# Interface mutations in a nanobody designed against Rpo5

The target is Rpo5, a subunit of the DNA-directed RNA polymerase of *Methanosarcina barkeri*; the sequence used may cover only one domain.

Target sequence: MTKFSLLDHESVPKHEIMPEGELKSVLSKYSIEKEQLPKIKVHDPVCKEIGAVVGDVVKITRISQTAGEAEYYRLVIE

Starting nanobody (VHH): QVQLQESGGGLVQAGGSLRLSCAASGSAISDMFLGWYRQAPGKEREFVAAINVIGMTDYRDSVKGRFTISRDNAKNTVYLQMNSLKPEDTAVYYCAAEDIIGYSVRDYWGQGTQVTVSS

Folding the sequences together gives this model.
Amino acid sequence: MTKFSLLDHESVPKHEIMPEGELKSVLSKYSIEKEQLPKIKVHDPVCKEIGAVVGDVVKITRISQTAGEAEYYRLVIE
Amino acid sequence: QVQLQESGGGLVQAGGSLRLSCAASGSAISDMFLGWYRQAPGKEREFVAAINVIGMTDYRDSVKGRFTISRDNAKNTVYLQMNSLKPEDTAVYYCAAEDIIGYSVRDYWGQGTQVTVSS
């Protein structure tokens, strides 16, 4: 019965730094504070790869054949 | 490292309601993509509903307007409110959580809870 999301997905997760305007819009729309987001440390290899700095929010996007597009958000911290 | 346990299934008349709960233990689900899936006898497992870390939701078309997914990170629990149930909603319902660590994906599944809707 097991079906892994990765096996249903032909692309790897995309990591990008959220523009400030988009971030403000998302936070306001869902009535959340930036500090409520899950965290990623600035020295994480992902942050180095994409050039993220402390205070940025990394948006992670993954396409699932069954669930459509999955979005994750991580606040960069020390 | 996350263990998921569904509850709240049962037998209900068509038009009725049920609320499924999925309690997580081992690790917090606050940074995970959460979903509900179902599998009817003789069919493949299918997507029902999902909710991301900031509360954005998505639903299978056939359940839109009838089902509502929600999460309570403080209780480490995800819910599925099922209203206006139909016999075709009869299935085993599974809770799922997905975490991404770097470029790796980790999936966690519950054991399932039976929902039976009689006509």

The site on Rpo5 spans strands bearing His15, Ile60, Arg62 and Ala70 through Arg74. Loops add residues such as Pro13 and Pro38, and helices contribute Tyr30, Val46 and Glu49.

All structures and binding effects described here are computed predictions, not measurements. Numbering is sequential along each chain and follows no antibody scheme. Each variant is built on and compared with the incumbent, the best design so far. Initially this is the starting nanobody, which cannot be placed reliably on the target.

## The three CDR loops

As for p.Ile100Val, in CDR3, the binder is predicted to end up binding as poorly as before. Valine keeps the branched hydrocarbon character with one carbon fewer, but neither design has a trustworthy pose from which to read contacts.

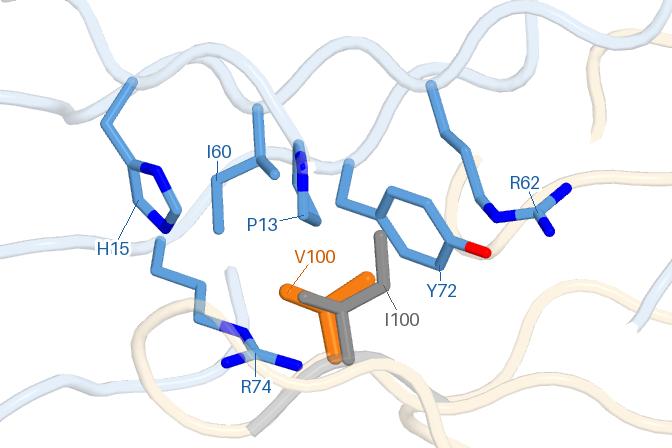
The p.Ile100Val mutation, with the old side chain gray, the new one orange, and target residues including Pro13, Ile60 and Tyr72 blue. Only one of the repeated predictions is pictured each time, with dashes for its possible hydrogen bonds; only those that persist from model to model count as bonds in the text.

The binder is altered by p.Asn52Tyr + p.Asp58Leu + p.Gly102Asn. Its predicted grip stays as weak as it was. CDR2 gains hydrophobic bulk and CDR3 loses a flexible glycine, yet no definite binding mode emerges, and the mutations are dropped.

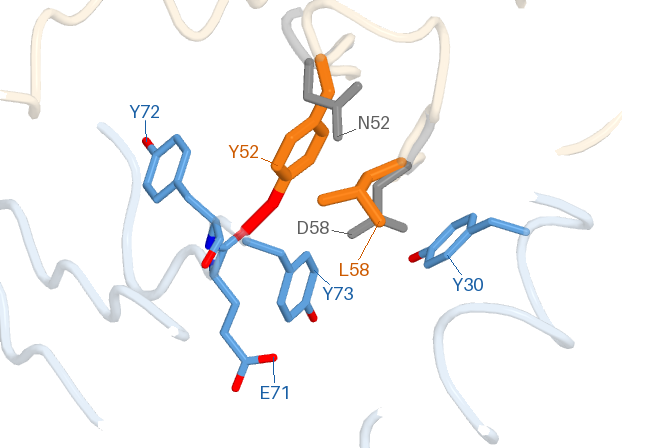
Mutations p.Asn52Tyr + p.Asp58Leu with target Tyr30, Glu71, Tyr72 and Tyr73, the old binder superposed on the new pose.

Against the target, the p.Ile54Phe + p.Glu98Trp + p.Gly102Thr variant is computed to perform as poorly as the incumbent. Adding aromatic rings to CDR2 and CDR3, while removing a negative charge and a glycine, leaves the placement unresolved.

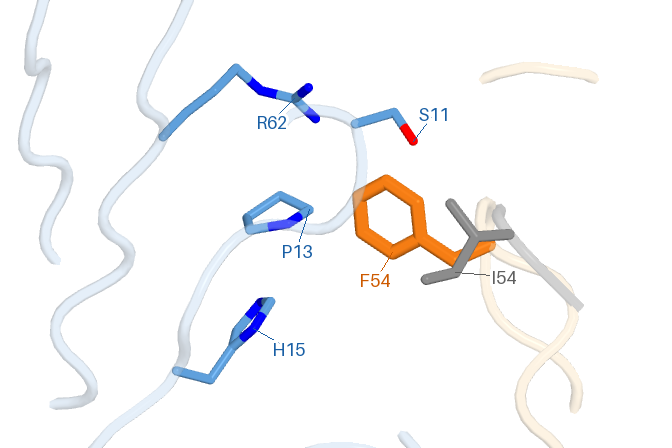
Mutation p.Ile54Phe with target Ser11, Pro13, His15 and Arg62, the old binder superposed on the new pose.

If the binder undergoes p.Val53Leu + p.Met56Ala + p.Ile100Trp, its complex is expected to form just as reluctantly. These mutations redistribute nonpolar volume in CDR2 and enlarge it in CDR3, without defining an interface.

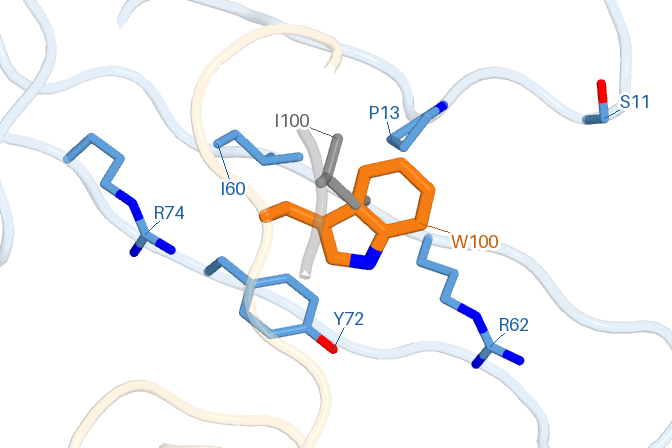
Mutation p.Ile100Trp among target residues including Pro13, Ile60, Arg62 and Tyr72.

The binder bearing p.Asp31Trp is predicted to stick about as well as the incumbent. A large indole replaces a small acid in CDR1, but the orientation remains uncertain, and the aspartate stays.

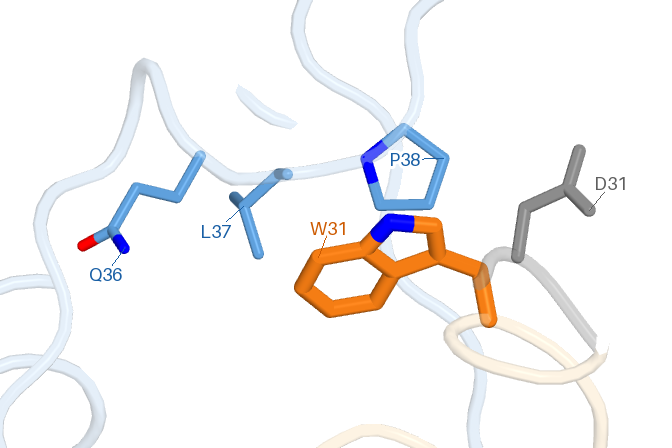
Mutation p.Asp31Trp beside target Gln36, Leu37 and Pro38.

What p.Tyr103Ile produces in the model is equally poor binding. This CDR3 position gives up its ring and hydroxyl, and no dependable partners can be assigned to either side chain.

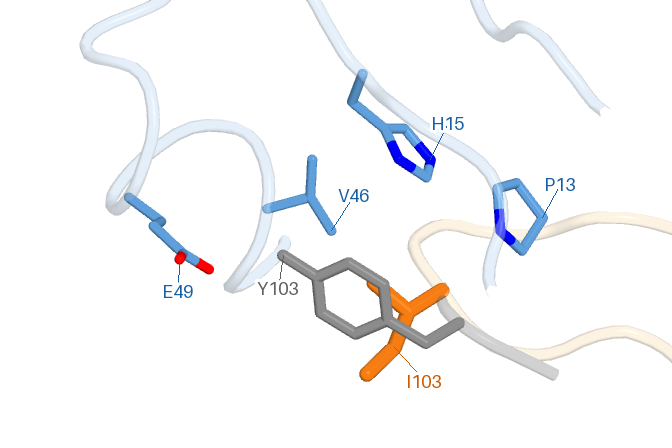
Mutation p.Tyr103Ile with target Pro13, His15, Val46 and Glu49.

As for p.Gly55Ile + p.Ile100Asp + p.Tyr103His, predicted binding ends up as poor as before. CDR2 becomes more hydrophobic and CDR3 more polar, with no credible docking geometry to show for it.

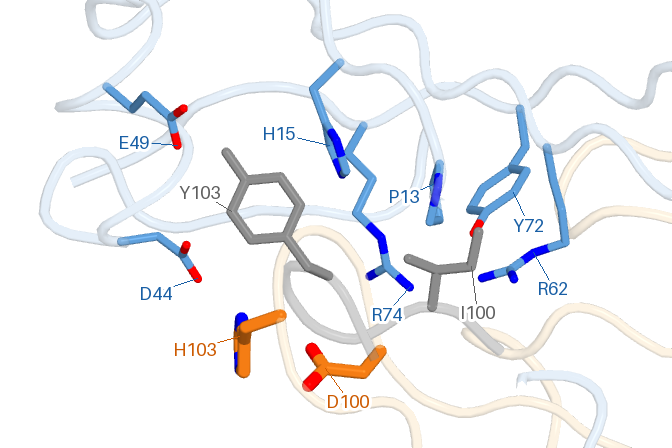
Mutations p.Ile100Asp + p.Tyr103His with target residues including His15, Glu49, Arg62 and Arg74.

The binder is altered by p.Phe33Leu + p.Met56Leu + p.Glu98Ile. Its modelled grip remains equally weak. An aliphatic replacement in each CDR does not settle the pose, so the starting nanobody is still the incumbent.

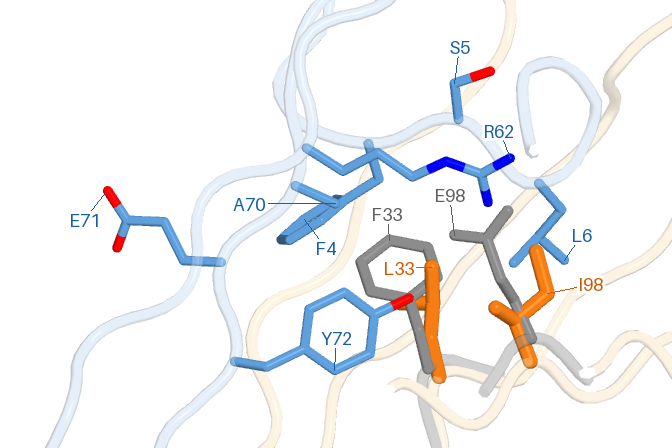
Mutations p.Phe33Leu + p.Glu98Ile with target residues including Phe4, Arg62, Ala70 and Tyr72.

Against the target, the p.Arg106Tyr variant is predicted to perform slightly better than the incumbent. A neutral aromatic side chain replaces a positive one in CDR3. The pose is still unreliable, so contacts cannot explain the small gain. The mutation is carried forward.

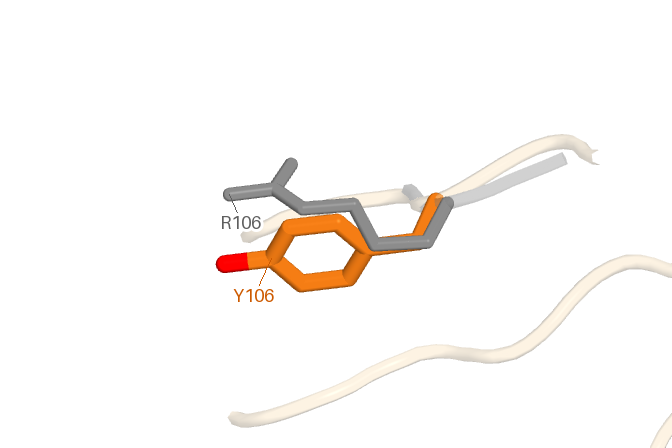
Mutation p.Arg106Tyr, with no target residue near enough to draw.

## CDR1 and CDR2

If the binder undergoes p.Ile29Thr + p.Phe33Arg + p.Val53Glu, its complex is expected to form far more readily. This variant becomes the incumbent, and a defined interface replaces the uncertain one. In CDR2, Glu53 lies against target Pro38 and Tyr72, hydrogen-bonds to the backbone of Tyr73 and forms a salt bridge with Arg74. In CDR1, Arg33 rests on target Ala70 and Tyr72, while Thr29 makes no persistent contact.

A carboxylate can accept a backbone hydrogen bond and pair with arginine, which neither valine nor the earlier leucine at position 53 can do. Such directional interactions plausibly fix the binder's orientation. The three mutations arrive together, however, so none can be credited alone.

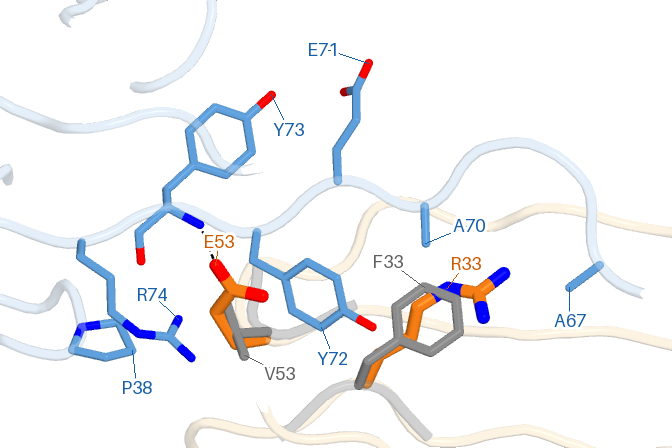
Mutations p.Phe33Arg + p.Val53Glu with target residues including Pro38, Ala70, Tyr72, Tyr73 and Arg74.

## CDR3 and the surface around target Pro13

The binder bearing p.Ile100Tyr is predicted to stick far worse than the incumbent. Binder Ile100 nestles against target Pro13, Ile60 and Tyr72, and its backbone hydrogen-bonds to Arg74. Tyrosine keeps Pro13 and Tyr72 but loses Ile60 and Arg74, instead touching and hydrogen-bonding to Arg62.

Elsewhere, binder Tyr37 now meets target Phe4 and Leu6, and binder Glu44 hydrogen-bonds to target Ser5. These new framework contacts suggest that the ring fits the nonpolar patch badly and shifts the whole nanobody. The mutation is discarded.

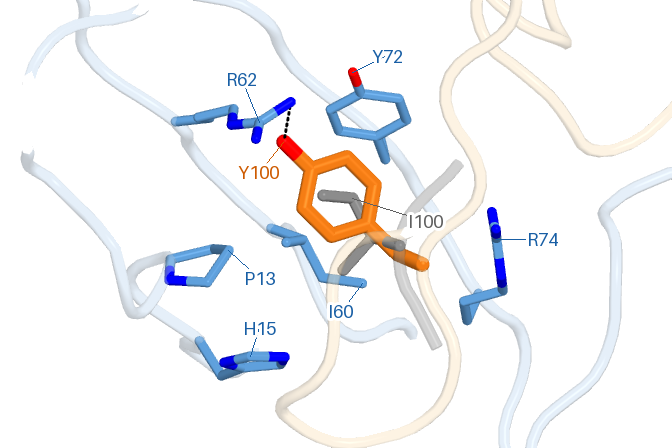
Mutation p.Ile100Tyr among target residues including Pro13, Ile60, Arg62 and Tyr72.

What p.Tyr103Gln produces is essentially unaltered predicted binding. Binder Tyr103 contacts target His15 and Val46 and hydrogen-bonds to Glu49. Glutamine preserves the Val46 and Glu49 interactions and trades His15 for Val12, while binder Glu98 loses a hydrogen bond to target Tyr72. The ring appears dispensable when another donor reaches the target's Glu49, but with no gain, tyrosine stays.

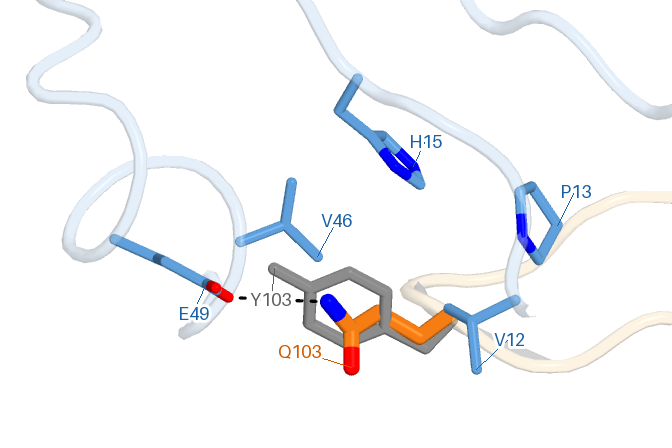
Mutation p.Tyr103Gln with target Val12, Pro13, His15, Val46 and Glu49.

As for p.Ile100Val, now made in the current incumbent, the binder is predicted to end up binding slightly better, and the mutation is kept. Valine retains isoleucine's packing against target Pro13, Ile60 and Tyr72. The backbone hydrogen bond to target Arg74 disappears, and binder Glu98 loses a salt bridge to target Arg62 and a hydrogen bond to Tyr72.

These losses do not explain an improvement, although the smaller side chain may fit more easily. The same mutation makes no difference in the starting nanobody, which suggests that it matters only once a pose is established.

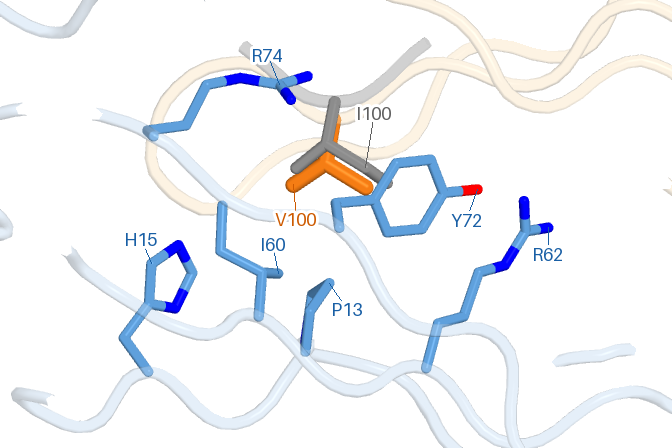
Mutation p.Ile100Val among target residues including Pro13, Ile60, Tyr72 and Arg74.

## The loops around target Tyr72 and Tyr73

The binder is altered by p.Arg33Thr + p.Glu53Val + p.Met56Arg. Its predicted grip is thereby greatly loosened, and it can no longer be placed with confidence. Threonine lacks the reach of the arginine that lies on target Ala70 and Tyr72, and valine cannot pair with target Arg74. Position 56 acquires a charge where methionine lies against target Tyr30 and Tyr73. Any of these changes could contribute, and the incumbent stands.

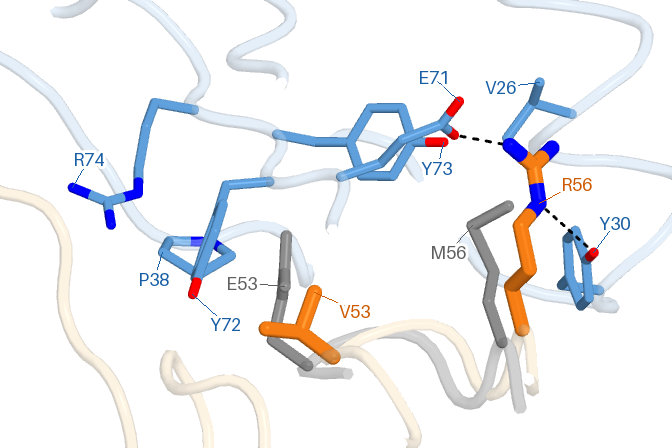
Mutations p.Glu53Val + p.Met56Arg with target residues including Tyr30, Pro38, Tyr73 and Arg74.

Against the target, the p.Glu53Met + p.Ile54Glu + p.Val100Thr variant is computed to perform far worse than the incumbent, and its pose becomes indeterminate. Methionine removes the carboxylate at position 53. An acid appears next door instead, replacing the isoleucine that contacts target Tyr30, Ile32 and Tyr73. Threonine resembles valine in shape but brings a hydroxyl to the patch at target Pro13 and Ile60. A lost salt bridge and polar groups facing nonpolar surfaces are plausible causes that this variant cannot separate. None of the mutations is kept.

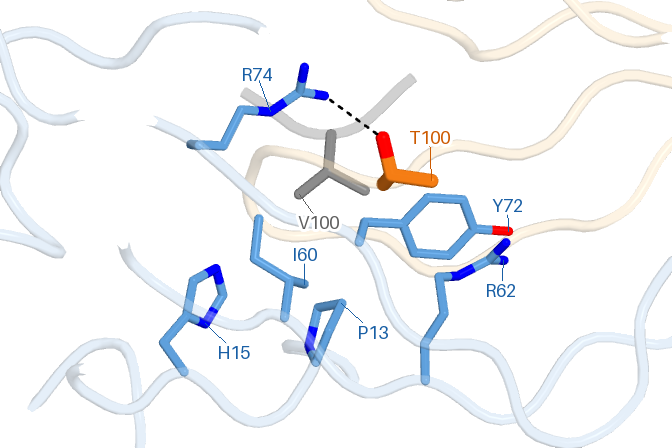
Mutation p.Val100Thr among target residues including Pro13, Ile60 and Tyr72.

## The whole interface

The best design carries p.Ile29Thr + p.Phe33Arg + p.Val53Glu + p.Ile100Val + p.Arg106Tyr. It is predicted to bind far better than the starting nanobody, with moderate confidence in the modelled interface.

Final sequence: QVQLQESGGGLVQAGGSLRLSCAASGSATSDMRLGWYRQAPGKEREFVAAINEIGMTDYRDSVKGRFTISRDNAKNTVYLQMNSLKPEDTAVYYCAAEDVIGYSVYDYWGQGTQVTVSS

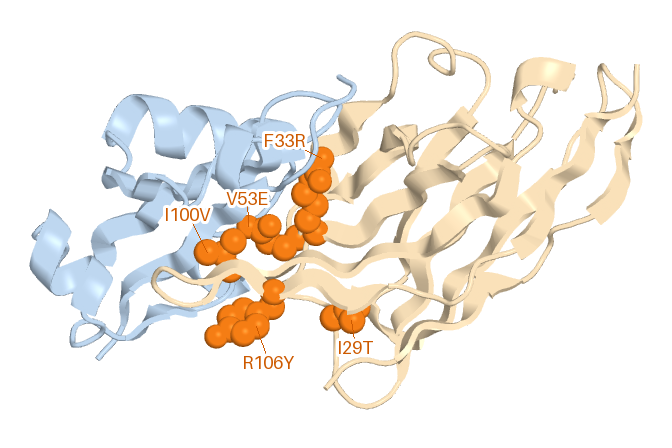
The final complex, with the target pale blue, the binder pale orange and side chains that differ from the start as orange spheres.

The predictions favor a binder that surrounds target Tyr72 and pairs acids with the nearby arginines. Binder Glu53 and Asp99 engage target Arg74, binder Asp107 engages target Arg62, and binder Arg33 lies over target Ala70 and Tyr72. Glutamate at 53 is present in every design with a defined pose, though it is never tested alone.

Nonpolar side chains at binder positions 54 and 56 appear to suit target Tyr30 and Tyr73. Position 100 does best with a compact aliphatic residue, valine slightly ahead of isoleucine, while 103 accepts tyrosine or glutamine as a partner for target Glu49. The predictions argue against tyrosine at 100 and, from combined mutations only, against shortening Arg33, removing the acid at 53, charging 54 or 56, or making 100 polar.